# A nanobody against DsrE, substitution by substitution

The surface this nanobody covers on DsrE, a sulfur reduction protein from Pseudomonadota, is a patchwork. Loops and strand edges offer carboxylates and exposed backbone, and the helical segment near the C-terminus adds hydrophobic side chains. Every structure and outcome here is a model's prediction, untested by experiment.

Target sequence: MILFILNNQPYDGSDKTYNALRLIKNVHQKGEEVNVFLMSDAVDLAREATQKPDFYDYDLVAMLKALYDDGADLKVCGTCMARCGINKNQPYFSDDVKGTMDILGDWTIAATKVVTF

Starting nanobody: QVQLVESGGGLVQAGGSLRLSCAASGRTISDYKVGWFRQAPGKERESVAAINMRSGYTHYADSVKGRFTISRDNSKNTVYLQMNSLKPEDTAVYYCAAGQYTAFEYLPLWQYWGQGTQVTVSS

Predicted complex (target, then binder):
């Protein structure tokens, strides 16, 4: 299993989140088990209210949702859901994505590789 | 609570086939992963195959790729393991397990376990 930990706000003026999602998709399509954990301001990536700004070409929320629907495991830091991101009080696209530090710890121990963005 | 019941084990000659079933009850497992694991006498339990019940995405141990196929029937809340080209080395107790945040090769994350079904492959 490859664990991806995302920390950056989705539309922060960089391509860090876009490149993370491209790598996750590529690795998952190669048949590897992929687990994605969103921390800090990256929690907005799984919020329904997060919208693609006009200056950006890619809908990052839609990209993550497609990976989730395609079988990548996704968890979002529960503490960060209330404290981090711009859209703090908005729903996530699934109730099942709520994650804990115990889940992150277990996934970190179980992973063969850990990649952070 | 999720309860898992395996069936379909038995005695078969090398080169033969068996189909295992894992019936889940107590809760809908549509957001779970379901896996098959096996334990031979005196050996550690190992991962065989898993399926994501949401997407149908599958994983296999290298030792069973091309011979075993995991599948699901959501209408019956059931997962199947089709075992073809069986070898004596496949002899084990086969266990079904389920969990929401699993990792294929990391057994401690699998939350619910069945009682197991014996598979014996004679030479």
């Amino acid at each position: 299993m490859i664990l991806f930990i995302l920390n950056n706000q989705p539309y922060d003026g960089s391509d860090k989140t876009y490149n993370a999602l491209r790598l996750i998709k590529n690795v998952h399509q190669k048949g590897e088990e992929v687990n994605v954990f969103l921390m800090s301001d990256a929690v907005d990536l799984a919020r329904e209210a997060t919208q693609k700004p006009d200056f950006y070409d890619y809908d990052l929320v839609a990209m993550l949702k497609a990976l989730y629907d395609d079988g990548a495991d996704l968890k979002v830091c529960g503490t960060c859901m209330a404290r981090c991101g711009i859209n703090k009080n908005q729903p996530y696209f699934s109730d099942d994505v709520k994650g804990t530090m115990d889940i992150l710890g277990d996934w970190t121990i179980a992973a063969t590789k850990v990649v952070t963005f | 609570q999720v309860q898992l019941v395996e069936s379909g084990g038995g005695l078969v000659q090398a080169g033969g086939s068996l189909r295992l079933s894992c019936a889940a009850s107590g809760r809908t497992i549509s957001d779970y992963k379901v896996g098959w694991f096996r334990q031979a006498p005196g050996k550690e339990r190992e991962s065989v195959a898993a399926i994501n019940m949401r997407s149908g995405y599958t994983h296999y141990a290298d030792s069973v790729k091309g011979r075993f196929t995991i599948s699901r029937d959501n209408s019956k809340n059931t997962v199947y393991l089709q075992m073809n080209s069986l070898k004596p080395e496949d002899t084990a107790v086969y266990y079904c397990a389920a969990g929401q945040y699993t990792a294929f090769e990391y057994l401690p994350l699998w939350q619910y376990w069945g009682q197991g079904t014996q598979v014996t492959v004679s030479s």

Residues are numbered sequentially along each chain, without an antibody numbering scheme. At the start, CDR1 faces the target's E33, D73 and D96, CDR2 lies across its H28 and the stretch from Y68 to A72, and CDR3 reaches its M1 and the segment from I103 to A110. Each variant is built on and compared with the reference, the best design so far.

## A103G

A103, in the binder's CDR3, rests against the target's M1. Replacing it with glycine brings a large predicted loss, and the model cannot place the nanobody reliably. Glycine removes the methyl group and frees the backbone, so lost packing and a looser loop are both plausible causes.

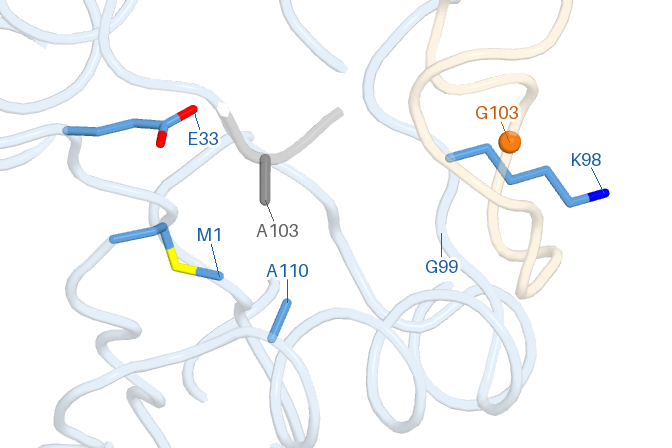
A103G laid onto the reference pose near the target's M1, E33 and A110, with the old side chain gray, the new one orange and target residues blue. Dashes in these pictures mark polar contacts in a single prediction; the description keeps to bonds found in a majority of the models.

## T58A

The binder's T58, in CDR2, has no persistent contact with DsrE. With alanine there, the prediction is essentially unchanged. A58 stays off the target too, and although the neighboring Y57 gains hydrogen bonds to the backbone of the target's G31 and E32, they bring no evident benefit. The starting design remains the reference.

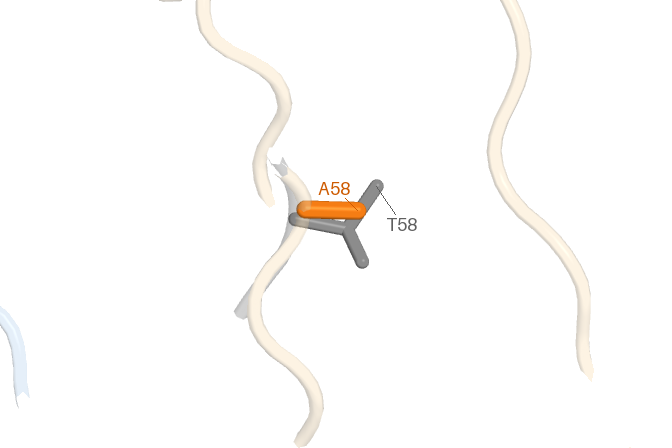
T58A, with no target residue close enough to be drawn.

## K33Y

The binder's K33, in CDR1, forms salt bridges with the target's E33 and D73. The tyrosine variant underperforms badly in silico and has no dependable docking. A bulky, neutral ring probably fits poorly between these carboxylates, and nothing makes up for the lost charge.

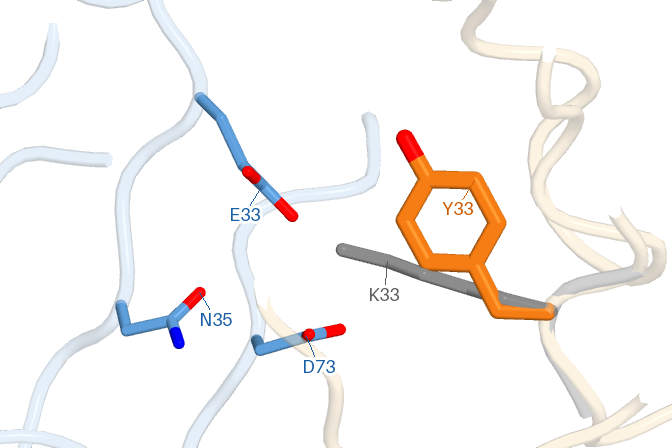
K33Y laid onto the reference pose, beside the target's E33, N35 and D73.

## K33H/H59R

Here the same lysine gives way to histidine, while the binder's H59, which lies against the target's E33, becomes arginine. The pair comes out ahead in the prediction and becomes the reference.

H33 hydrogen-bonds to the target's D73, and R59 takes over the salt bridge to its E33. In CDR3, Y101 gains a hydrogen bond to the target's D106 and loses its backbone bond to W107, while the binder's T102 backbone now bonds to the target's N35 and W107. The binder's Y57 loses its bond to the target's H28 backbone. Giving each carboxylate its own partner may be what helps, but neither substitution can be credited alone.

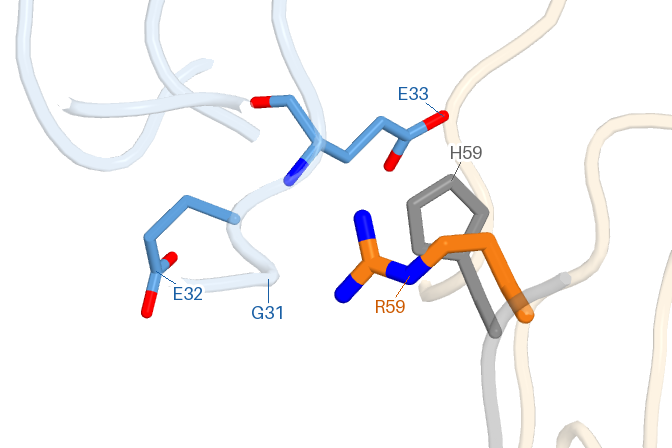
H59R beside the target's G31, E32 and E33.

## N52R

The binder's N52, in CDR2, only grazes the target's G71 and D73. Arginine comes out level in the prediction and is not kept. It makes a salt bridge with the target's D73, packs against and hydrogen-bonds to Y68, and bonds to the A72 backbone. The cost of ordering and desolvating a long, charged side chain may cancel those gains.

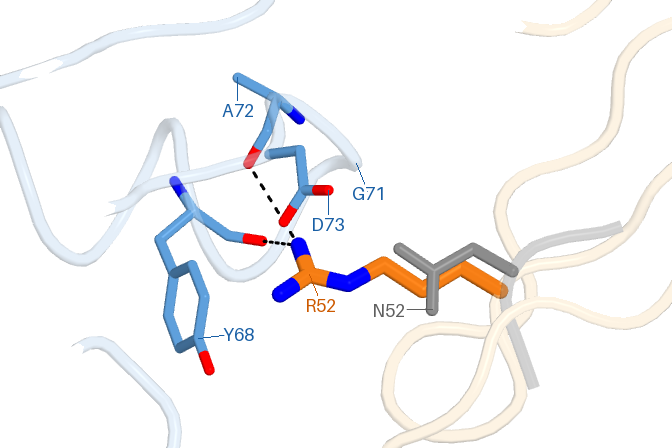
N52R among the target's Y68, G71, A72 and D73.

## Y106M

The binder's Y106, in CDR3, covers the target's I109 and A110. With methionine, the nanobody is far less likely to bind, by the model, and no convincing complex emerges. Methionine is hydrophobic too, which suggests that this patch needs the breadth or rigidity of a ring.

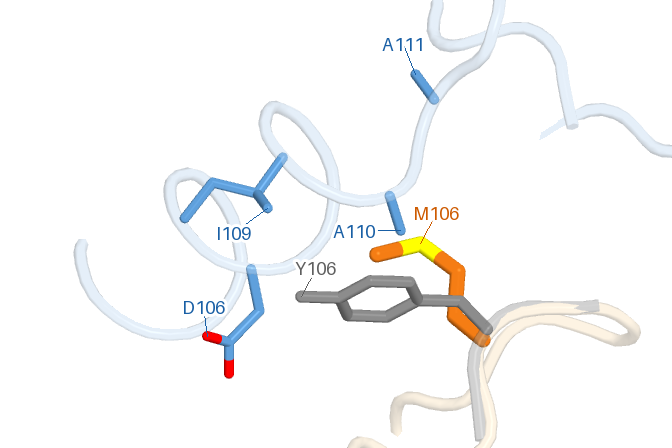
Y106M laid onto the reference pose, near the target's D106, I109 and A110.

## R54N/R59S

The binder's R54 lies on the target's Y68 and hydrogen-bonds to both its side chain and backbone, while R59 pairs with the target's E33. Shortening both CDR2 arginines gives a large predicted loss, with the pose left uncertain. Less reach and less positive charge against an acidic surface could explain it, though the blame cannot be apportioned.

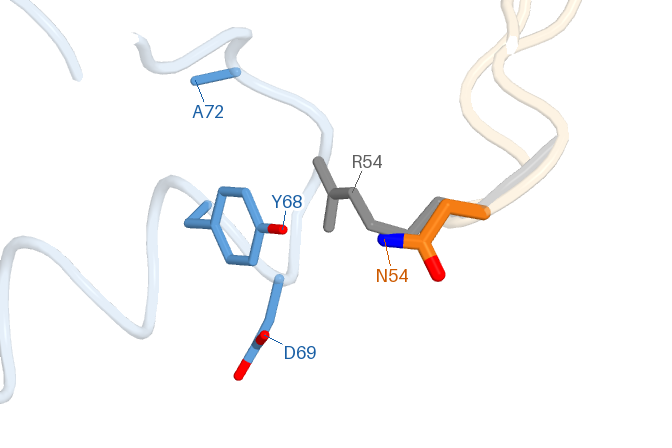
R54N laid onto the reference pose, near the target's Y68, D69 and A72.

## Y57W/Y101K

The binder's Y57 sits against the target's H28 and G71. Its Y101 packs against the target's I103, D106 and W107 and hydrogen-bonds to D106. Changing them to tryptophan and lysine leaves the prediction about where it was, so the reference stands.

W57 hydrogen-bonds to the target's H28 and spreads over G31, E32 and E33, whereas K101 retains only the contact with I103. A gain at one site may be hiding a loss at the other.

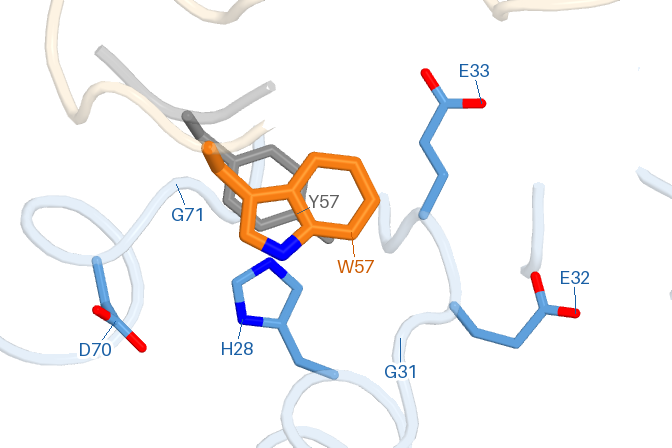
Y57W beside the target's H28, G31, E32, E33 and G71.

## Y101L

Leucine now replaces the binder's Y101, the ring that spans the target's I103, D106 and W107. This variant falls far behind in the prediction, with no trustworthy pose. Leucine offers neither a flat face nor a hydroxyl for the target's D106, and either absence could matter.

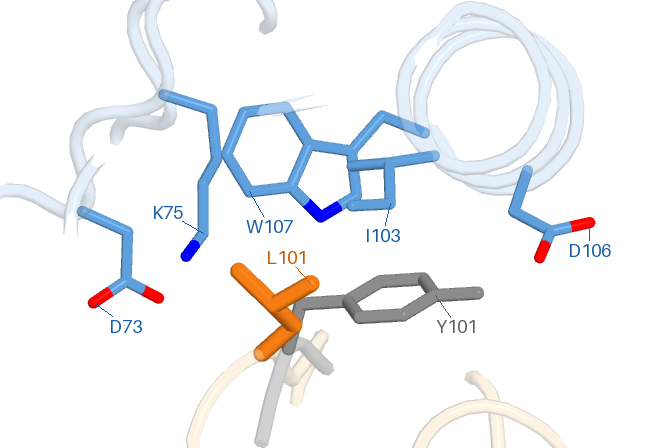
Y101L near the target's K75, I103, D106 and W107.

## Y57W

This time the binder's Y57, against the target's H28 and G71, becomes tryptophan on its own. The variant outperforms the reference in silico and takes its place.

The indole again hydrogen-bonds to the target's H28 and covers the G31 to E33 loop, and that broader fit probably outweighs the lost bond between the binder's R54 and the target's Y68 side chain. By inference, Y101K cancelled this benefit in the earlier pair.

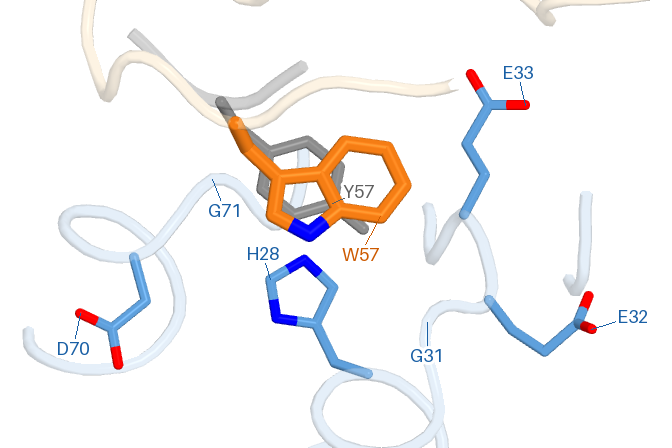
Y57W alone, with the target's H28, G31, E32, E33 and G71.

## Y101F

Phenylalanine keeps the ring of the binder's Y101 but removes the hydroxyl that bonds to the target's D106. The result is a predicted loss. F101 touches the target's K75 and I103 and no longer engages D106 or W107, so the hydroxyl seems to help hold the ring in position.

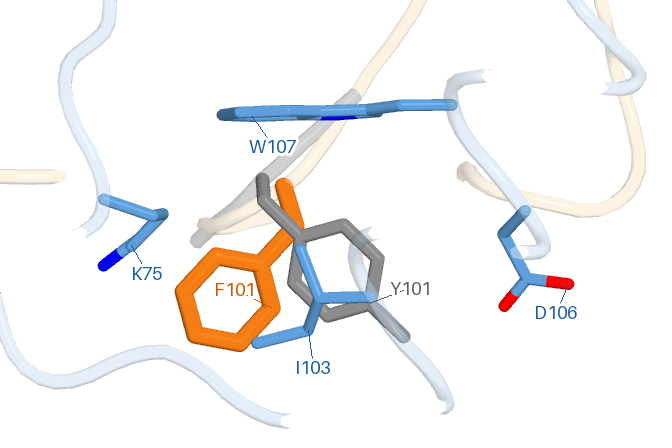
Y101F with the target's K75, I103, D106 and W107.

## Y106M

Methionine again replaces the binder's Y106 over the target's I109 and A110, now with W57 present. It underperforms heavily in silico, once more without a settled pose. The improved CDR2 apparently cannot compensate for losing this ring.

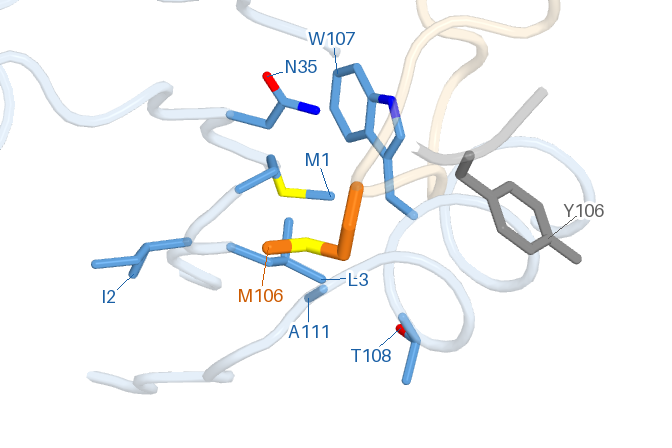
Y106M laid onto the reference pose, with the target's M1, L3, W107, T108 and A111 drawn.

## D31L/Y101L

The binder's D31, in CDR1, presses against the target's D96, putting like charges together. It becomes leucine, as does Y101, the partner of the target's I103, D106 and W107. The pair comes out behind in the prediction.

L31 scarcely reaches the target's D96. L101 packs against the target's K75, I103 and W107 but loses D106. Given the earlier result for Y101L, that substitution is the likelier culprit, and it may mask any relief of charge repulsion.

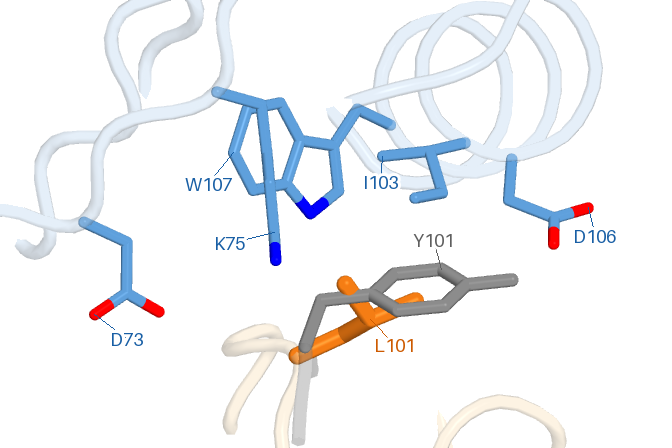
Y101L from the D31L/Y101L variant, near the target's K75, I103, D106 and W107.

## D31S

Serine replaces the binder's D31, next to the target's D96, with Y101 left intact. This variant is more likely to bind, by the model, and becomes the reference.

S31 makes little contact with the target's D96, so the benefit probably comes from removing a repulsion. Elsewhere, the binder's R54 regains its bond to the target's Y68 side chain, and W57 loses contact with the target's G31.

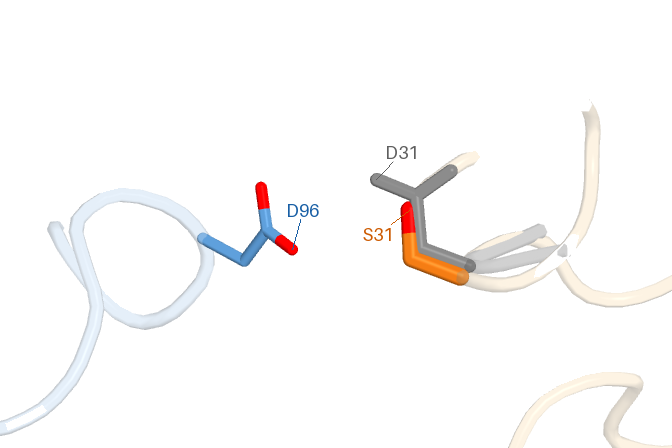
D31S beside the target's D96.

## Y101R/T102V

The binder's Y101 holds the target's I103, D106 and W107, and the backbone of its T102 bonds to the target's N35 and W107. Arginine and valine at these positions produce a large predicted loss.

R101 still lies against the target's I103 and W107 but, despite its charge, does not pair with D106. V102 loses the backbone bonds and only skims the surface. The loop may have shifted, and either substitution could be responsible.

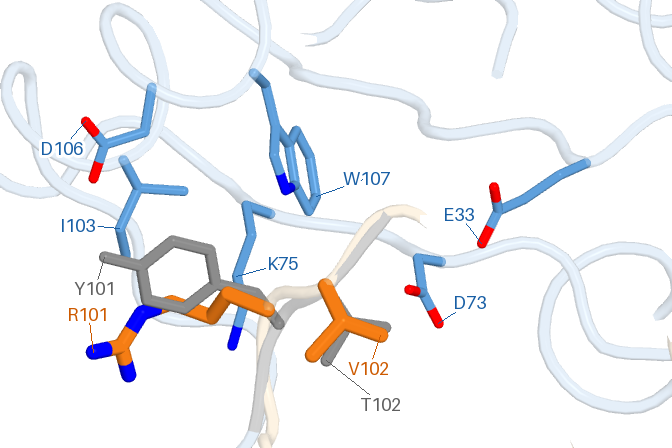
Y101R/T102V near the target's E33, D73, I103, D106 and W107.

## N52R/E105D

In the current reference, the binder's N52 hydrogen-bonds to the target's G71 backbone, and its E105, in CDR3, has no lasting target contact. Substituting both makes no appreciable predicted difference, and neither change is kept.

R52 forms a salt bridge with the target's E33, bonds to N35 and the backbone of V34 and G71, and packs against D73. D105 stays clear of the target. The binder's R54 gains a salt bridge to the target's D69, while T102 loses its bond to the target's W107.

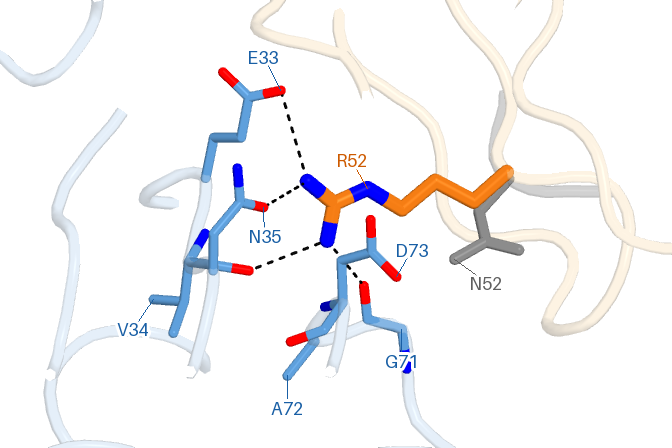
N52R from the N52R/E105D variant, among the target's E33, V34, N35, G71 and D73.

## F104Y

The binder's F104 hydrogen-bonds through its backbone to the target's E33. Adding a hydroxyl to its ring puts the variant far behind in the prediction, and no reliable pose remains. A backbone contact does not explain this, though the ring may occupy a space that cannot accept a polar tip.

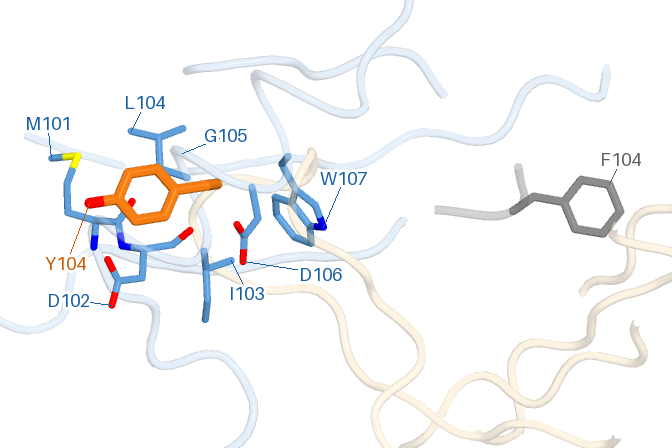
F104Y laid onto the reference pose, near the target's segment from M101 to W107.

## N52R

The binder's N52, bonded to the target's G71 backbone, now becomes arginine with E105 unchanged. In silico, the variant ties with the reference, which is retained. R52 makes the same contacts as it did alongside E105D, and the binder's R54 again pairs with the target's D69. A richer polar network at this position has consistently brought no predicted gain.

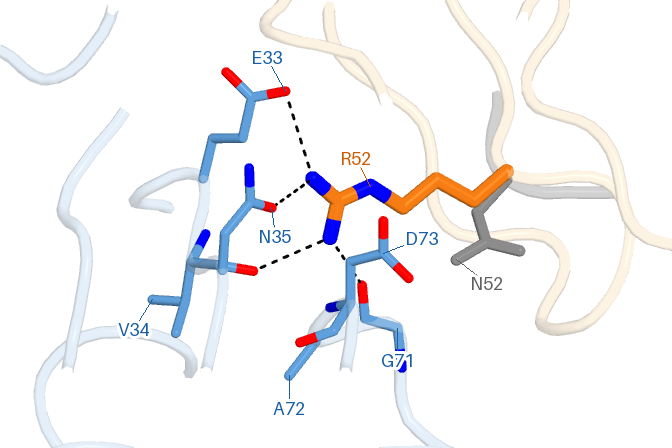
N52R alone, among the target's E33, V34, N35, G71 and D73.

## What DsrE wants from a binder

The best design carries D31S/K33H/Y57W/H59R. It far outperforms the starting nanobody in silico, and its interface is modelled with confidence.

Final nanobody: QVQLVESGGGLVQAGGSLRLSCAASGRTISSYHVGWFRQAPGKERESVAAINMRSGWTRYADSVKGRFTISRDNSKNTVYLQMNSLKPEDTAVYYCAAGQYTAFEYLPLWQYWGQGTQVTVSS

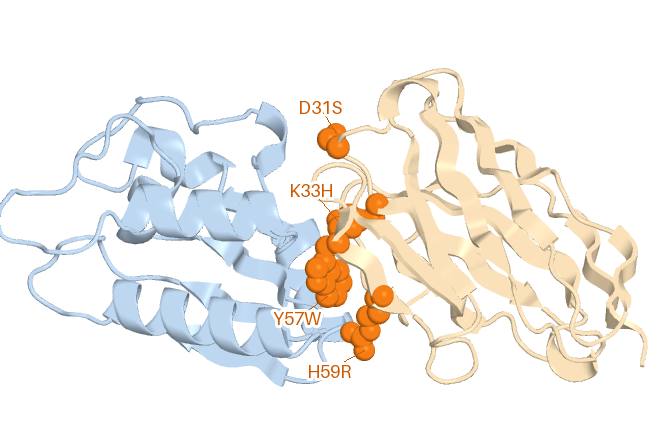
The final complex, with the target pale blue, the binder pale orange and the side chains that differ from the start as orange spheres.

In CDR1 and CDR2, the predictions favor polar partners for the target's carboxylates: the binder's H33 at D73 and R59 at E33, supported as a pair. They also favor a small, neutral residue at binder position 31, facing the target's D96, and tryptophan at 57, over the target's H28 and the adjoining loop. The binder's R54, on the target's Y68, seems worth keeping, though it was only replaced together with R59. Arginine at binder position 52 adds contacts without a predicted benefit.

In CDR3, the predictions favor the original residues. The binder's Y101 supplies both a ring for the target's I103 and W107 and a hydroxyl for D106. Its A103 meets the target's M1, Y106 covers the target's I109 and A110, and the backbones of T102 and F104 tie the loop to the surface. On the binder, the model argues against an acid at 31, tyrosine at 33 or 104, glycine at 103, methionine at 106, and giving up the tyrosine at 101.